User: The target is 1,4-dihydroxy-2-naphthoyl-CoA hydrolase from Pseudomonadota.

Target sequence: MQTNHTFRLQHKIHFSRCDPAGIIFYPQYFILFNDLVESWIDAILPGGYQGLIGERRVGMPTVHIESEFRAISRFGEQVWLELEVARLGNRSITLAWRCVGMDDVVRMSAVQTIVTTSLETHTSIAIPEDLRAALERAAPASG

Starting minibinder: MLKIKLRFHEEALFEVPSPEILLELLRQVVRILRGGDDDIDDVEFEIVVERDGKELRIYHKPKN

Folding the sequences together gives this model.
């Protein structure tokens, strides 16, 4: 459910994602947020992520990401995994990620730029109209 | 080309075990960001790791 401009899910840090000290291993954040993006697309677009990639052959490869690892998260902790649209271009989507503890401390954040592509031609394409409309509904309103 | 920047604040830094292990972890990150492409030999990427204003740059270019 989307209550604002932020899509979020509560997530428990599992031991399998942690180093021997019980601290989430930083590459695991990319897996968690990749899954979050998929869940998000499932929530906002009819046909979901599988329809977009599998049936329509629209890819969303990342071209740039900047990540900040600000504080540790330990196994067993509950966190919020948050996602919002930061910018929409003609062929690009910029997303903001945040992993926030129950104490409101941001543990990890990132800004990711995705380019919509045709998986048949492997070239960039304009964001499909239905996807753009869904993203605009999810993005902060200008007026 | 895929550009990745990883900034570690003092409170979140862990030791990098060895260059080989670091490369395997970074290969996993690239694979995830490319949407599950298992062969990163075809991906041109640059990774910048930053701590305390110091940077480490890793660059990979496809050989073919």

Every complex discussed here is a model, so each binding outcome is predicted rather than measured.

What does Lys5Tyr do in the binder's first strand?

Reply: Lys5 forms backbone hydrogen bonds with target Ile65 and Ser67 and rests against Glu66. With tyrosine, predicted affinity falls sharply, and the starting design remains the parent. The binder sits differently, and Tyr5 has no lasting contact with the target. The bulky ring may be hard to fit beside the paired strands.

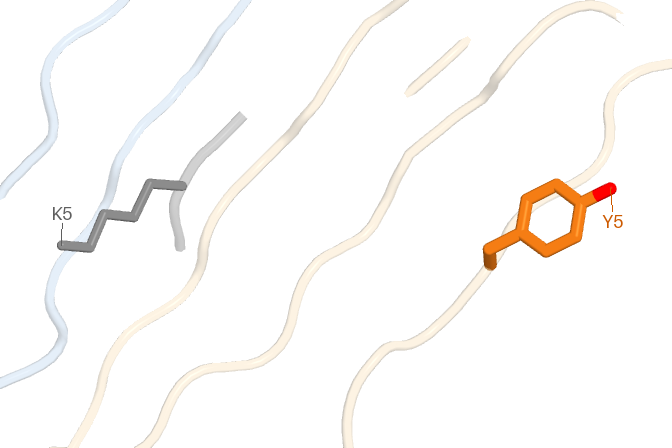
Lys5Tyr, with the old binder laid onto the new pose, the old side chain gray and the new one orange; target residues, otherwise blue, are too distant to appear. Here and below, any dashes link polar atoms that lie close in one sampled model; the discussion ignores those that don't recur across predictions.

User: What about Leu2Ile?

Reply: Leu2, on the same strand, touches target Thr62 and Val63. The variant is superior by the score and becomes the parent. Ile2 keeps only Thr62, binder Leu25 gains target Tyr26, and binder Leu33 loses a hydrogen bond to Thr62. Beta branching may suit the strand, but the contacts give no clear explanation.

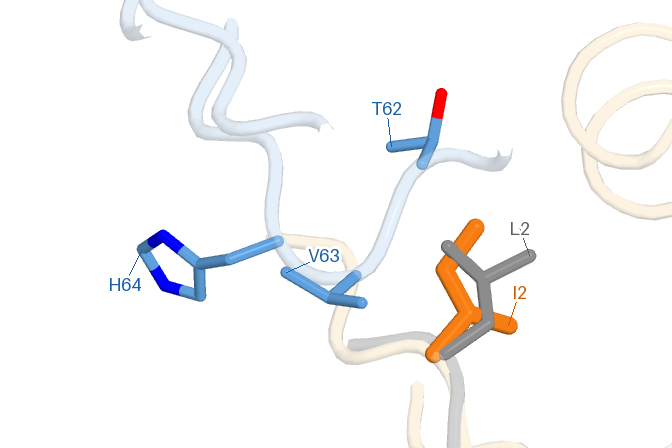
Leu2Ile beside target Thr62, Val63 and His64.

User: How does Lys3Leu fare next door?

Reply: The backbone of Lys3 pairs with target Val63 and Ile65. Leucine is expected to hurt badly, so lysine stays. The model cannot place this variant reliably, which leaves no contacts to explain the loss.

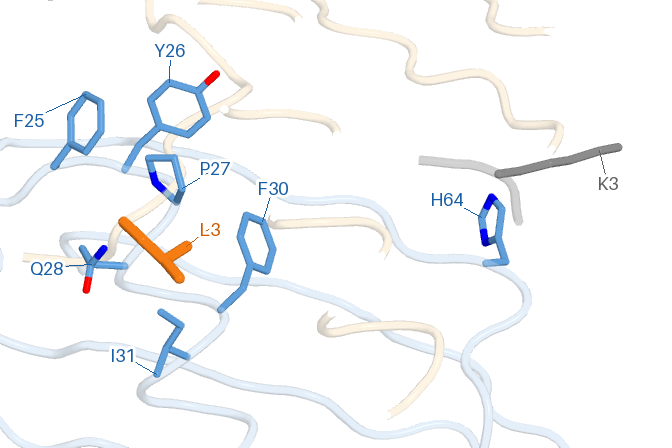
Lys3Leu laid onto the parent's pose, with target residues including Tyr26, Phe30 and His64.

User: And Phe8Tyr, farther along the strand?

Reply: Phe8 lies against target Tyr26 and Phe69. This variant is far inferior by the score and is dropped. No dependable binding arrangement emerges. Tyrosine adds only a hydroxyl, so the cost may come from burying a polar group among aromatic rings.

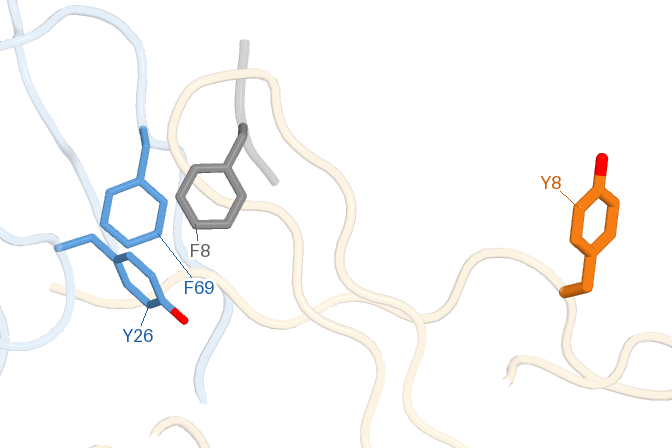
Phe8Tyr superimposed on the parent's pose, near target Tyr26 and Phe69.

User: What happens with Ile4Met?

Reply: Ile4 reaches from the strand to target Ile65. Predicted affinity falls steeply, and the parent is kept. The binder's placement is again uncertain. Flexible methionine plausibly supports the strand and its hydrophobic packing less well than branched isoleucine.

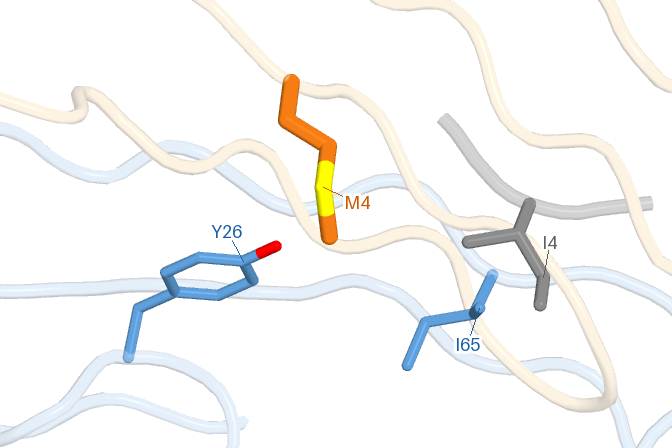
Ile4Met laid onto the parent's pose, with target Tyr26 and Ile65.

User: What does Leu25Gly do in the binder's first helix?

Reply: Leu25 contacts target Phe25 and Tyr26. Predicted affinity rises, making this the new parent. Gly25 only grazes those residues and Pro27, but binder Glu15, Val16 and Ile21 now meet target Ile72, Tyr26 and Phe25, respectively. Meanwhile binder Ile2, Leu6 and Phe14 lose their respective packing against target Thr62, Phe30 and Tyr26. Glycine usually destabilizes a helix, yet removing the side chain may let this part of the binder settle closer to the target's rings.

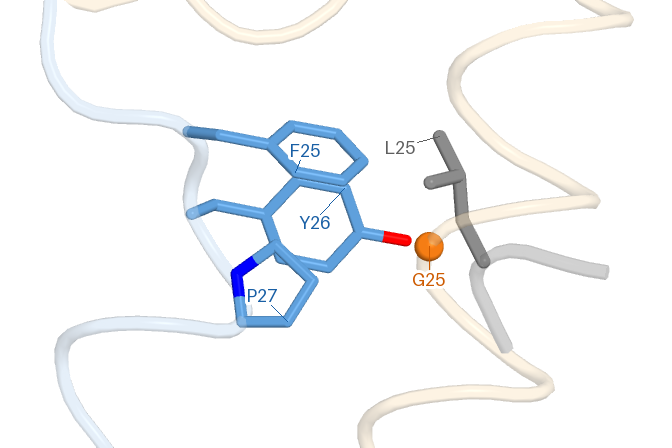
Leu25Gly facing target Phe25, Tyr26 and Pro27.

User: And Ile21Val, in that same helix?

Reply: Ile21 leans on target Phe25. The mutation is expected to hurt and is not carried forward. Val21 hardly reaches the ring, and binder Glu15, Val16 and Leu22 lose packing, although Leu6 and Phe14 regain some. Valine, one carbon smaller, is probably too short to hold this patch together.

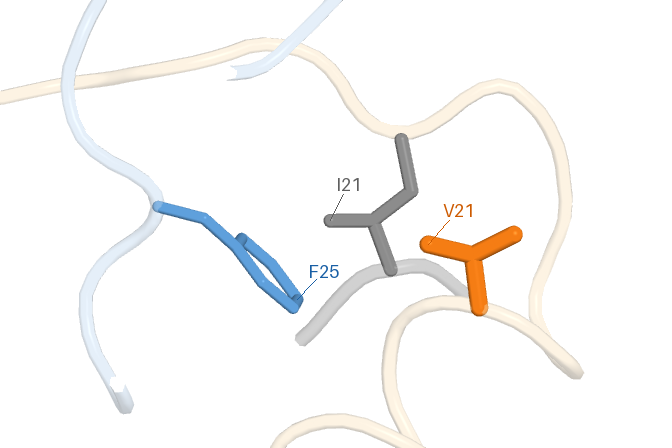
Ile21Val next to target Phe25.

User: How does the round with Phe14Glu go?

Reply: Phe14 sits in a binder loop and only brushes target Asp19, Ile23 and Ile72. Glutamate is superior by the score, and this variant takes over as parent. Glu14 lies against target Ile23 and forms a salt bridge with Arg74. Binder Leu6 gains target Tyr26, while binder Glu15, Val16 and Leu22 give up packing. The likely benefit is that an underused ring becomes an acid within reach of a positive charge.

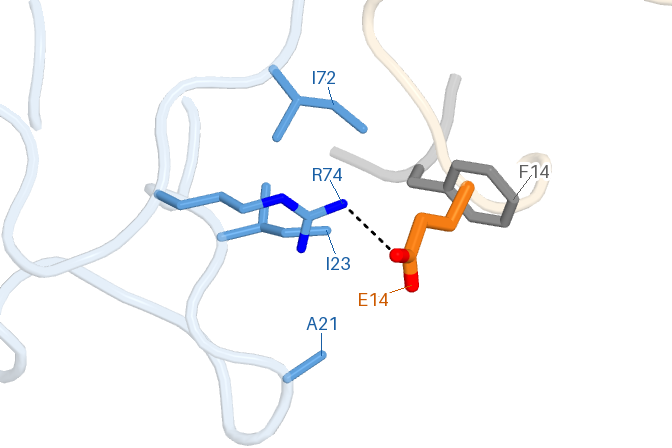
Phe14Glu among target Ala21, Ile23, Ile72 and Arg74.

User: What about Leu22Ile?

Reply: Leu22, in the helix, makes a backbone hydrogen bond to target Tyr26. Predicted affinity holds about level, so the parent stands. Ile22 keeps the bond, which presumably depends little on side-chain branching.

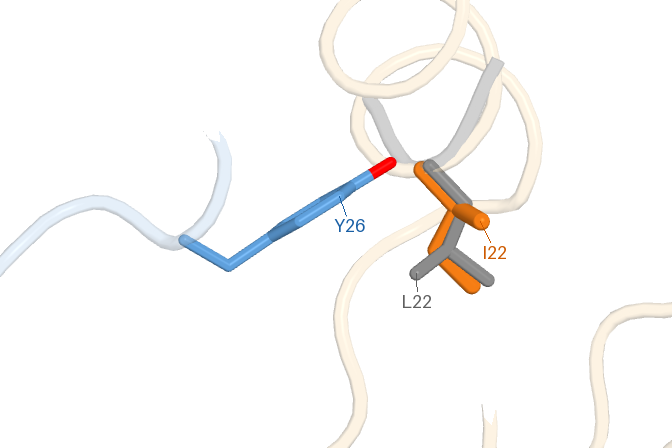
Leu22Ile beside target Tyr26.

User: What is the effect of Glu11Met?

Reply: Glu11 is a loop residue at the fringe of target Arg70, Ala71 and Ile72. The mutation is expected neither to help nor to hurt, and is set aside. Methionine stays just as peripheral, apparently finding no hydrophobic surface to use.

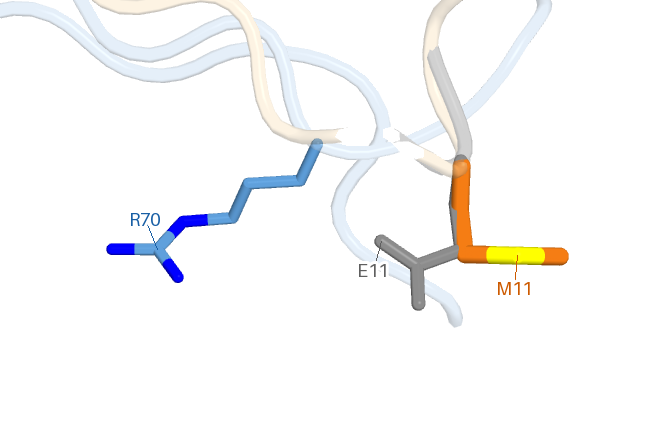
Glu11Met near target Arg70.

User: And Glu11Pro?

Reply: The parent's Glu11 skims that same target loop. The two designs are comparable by the score, and glutamate stays. Pro11 makes similarly faint contact, suggesting that the binder loop tolerates a constrained backbone without profiting from it.

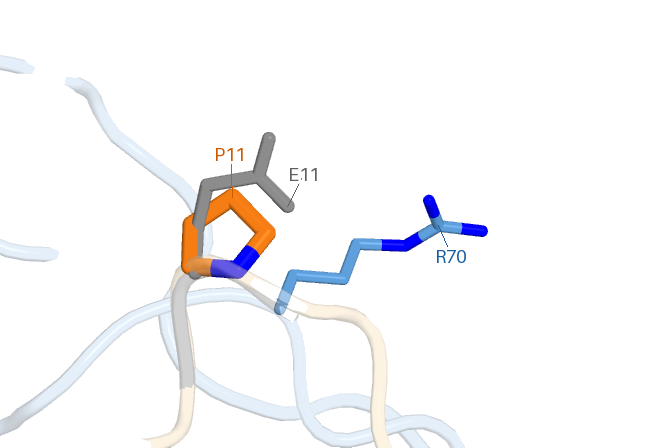
Glu11Pro near target Arg70.

User: Back on the strand, what does Arg7Tyr do?

Reply: Arg7 pairs through its backbone with target Ser67 and Phe69 and lies along Glu68. Predicted affinity barely moves, leaving the parent in place. Tyr7 loses the Glu68 packing but retains the backbone bonds, which seem to matter more.

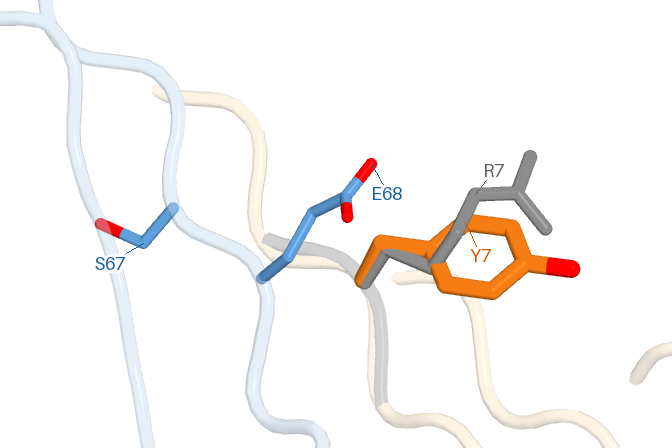
Arg7Tyr with target Ser67 and Glu68.

User: How does Lys5Ala compare with the parent?

Reply: Lys5 still bonds to the backbone of target Ile65 and Ser67 and touches Glu66. Alanine is roughly equal by the score and is not adopted. It preserves all those contacts, so the charge looks dispensable. That points to bulk as tyrosine's problem here, although the parent differs between the two rounds.

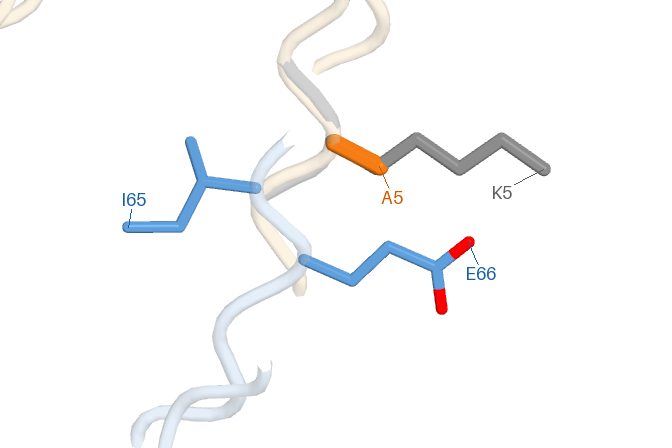
Lys5Ala alongside target Ile65 and Glu66.

User: What comes of Lys3Tyr?

Reply: In this parent, Lys3 touches target His64 as well as pairing with Val63 and Ile65. No real change in affinity is predicted, and lysine is retained. Tyr3 keeps these contacts and adds target Glu66, while binder Ile2 reaches Val63. The extra packing appears to be worth little.

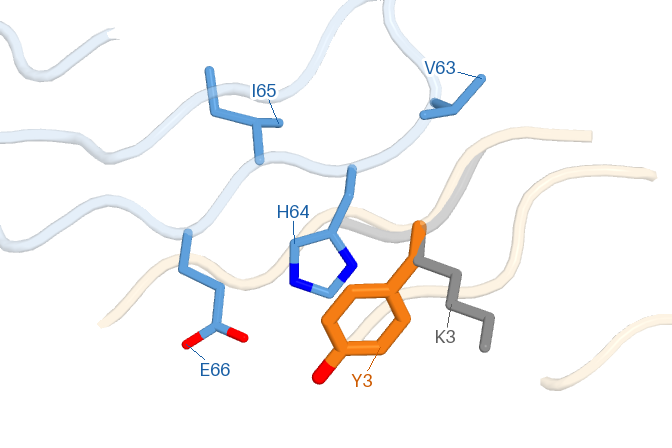
Lys3Tyr across from target Val63, His64, Ile65 and Glu66.

User: What if the charge is reversed, with Lys3Glu?

Reply: Lys3 again starts against target His64, its backbone bonded to Val63 and Ile65. The result is a near tie by the score, so the parent continues. Glu3 holds the same partners, and binder Ile2 picks up Val63. A positive charge seems unnecessary here.

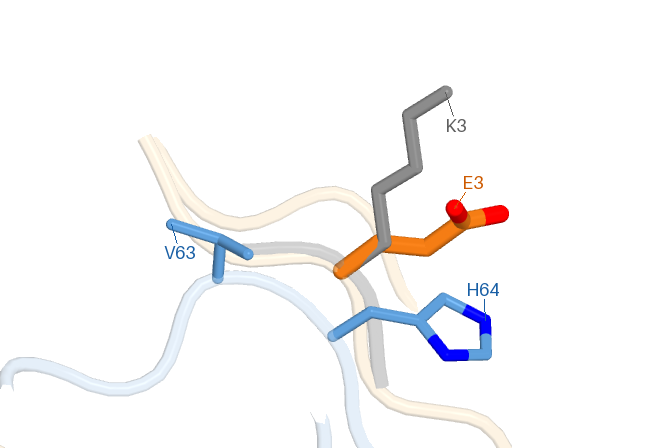
Lys3Glu with target Val63 and His64.

User: And Arg7Phe?

Reply: Arg7 rests on target Glu68, between its backbone partners Ser67 and Phe69. Predicted affinity is essentially unchanged, and arginine stays. Phe7 maintains both the pairing and the Glu68 contact. As with tyrosine, the backbone probably does most of the work.

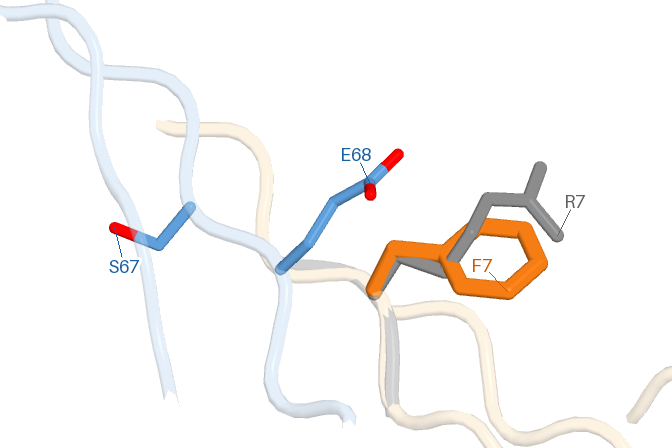
Arg7Phe beside target Ser67 and Glu68.

User: How about Lys3Asp?

Reply: Lys3 offers its backbone to target Val63 and Ile65 and packs against His64. Aspartate is expected to make little difference and is not kept. The pairing survives, a hydrogen bond replaces the His64 packing, and binder Ile2 meets Val63. Such tolerance leaves the large predicted loss with Lys3Leu, on an earlier parent, unexplained.

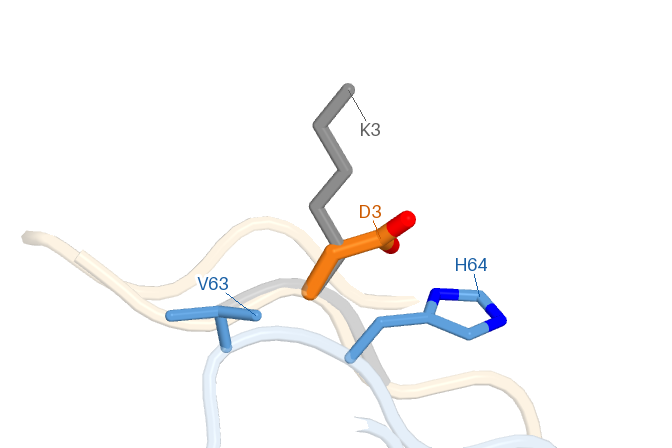
Lys3Asp next to target Val63 and His64.

User: What does Ile2Leu do on this parent?

Reply: Ile2 now makes only glancing contact with target Thr62 and Val63. Restoring leucine leaves predicted affinity about where it is, so isoleucine remains. Leu2 packs against both residues again. Isoleucine's earlier advantage may depend on surroundings that the intervening mutations alter.

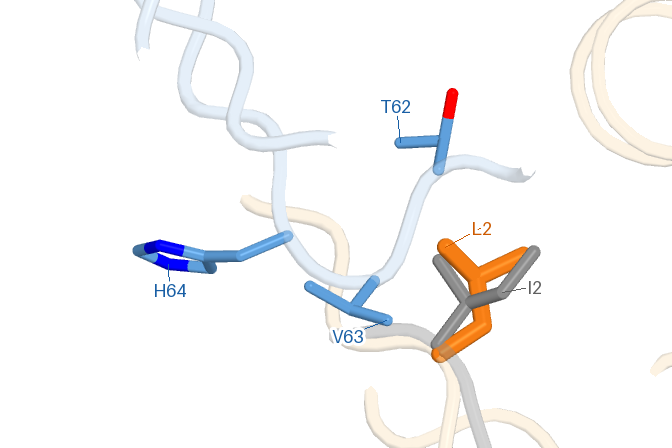
Ile2Leu with target Thr62, Val63 and His64.

User: Which design ranks highest overall?

Reply: The design carrying Leu2Ile, Leu25Gly and Phe14Glu is far superior to the start by the score, and its interface is modeled with confidence.

Its sequence: MIKIKLRFHEEALEEVPSPEILLEGLRQVVRILRGGDDDIDDVEFEIVVERDGKELRIYHKPKN

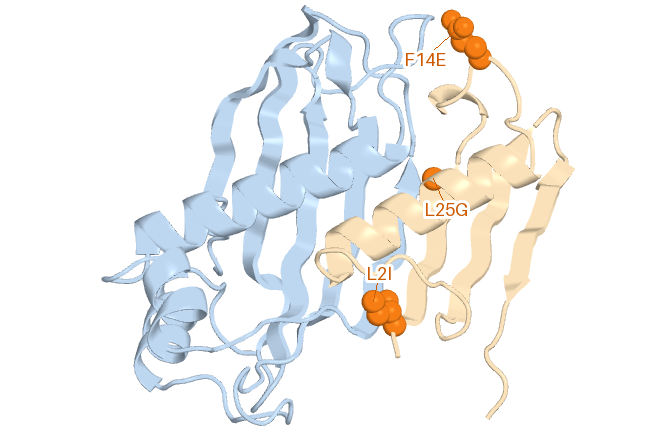
The whole final complex, with the target pale blue, the binder pale orange and side chains that differ from the start as orange spheres.

User: What does this target want from a binder?

Reply: The predictions favor a strand whose backbone, at binder positions 3, 5 and 7 and the adjoining His9, pairs with the target from Val63 to Phe69. Between these, they favor branched Ile4 against target Ile65 and a ring without a hydroxyl, Phe8, against target Tyr26 and Phe69. Binder Leu6 shares that aromatic patch, and binder Val29 and Ile32 cover target Pro27 and Phe30, though no mutation tests these three.

In the binder's helix, the models prefer glycine to leucine at 25 and isoleucine to valine at 21. In its loop, they favor glutamate at 14, within reach of target Arg74. Binder positions 2, 3, 7, 11 and 22 accept the alternatives tried on the best design, as position 5 accepts alanine, all without predicted gain.

The changes to avoid are methionine at 4, tyrosine at 5 or 8, and leucine at 3, each of which sharply lowers predicted affinity on an early parent.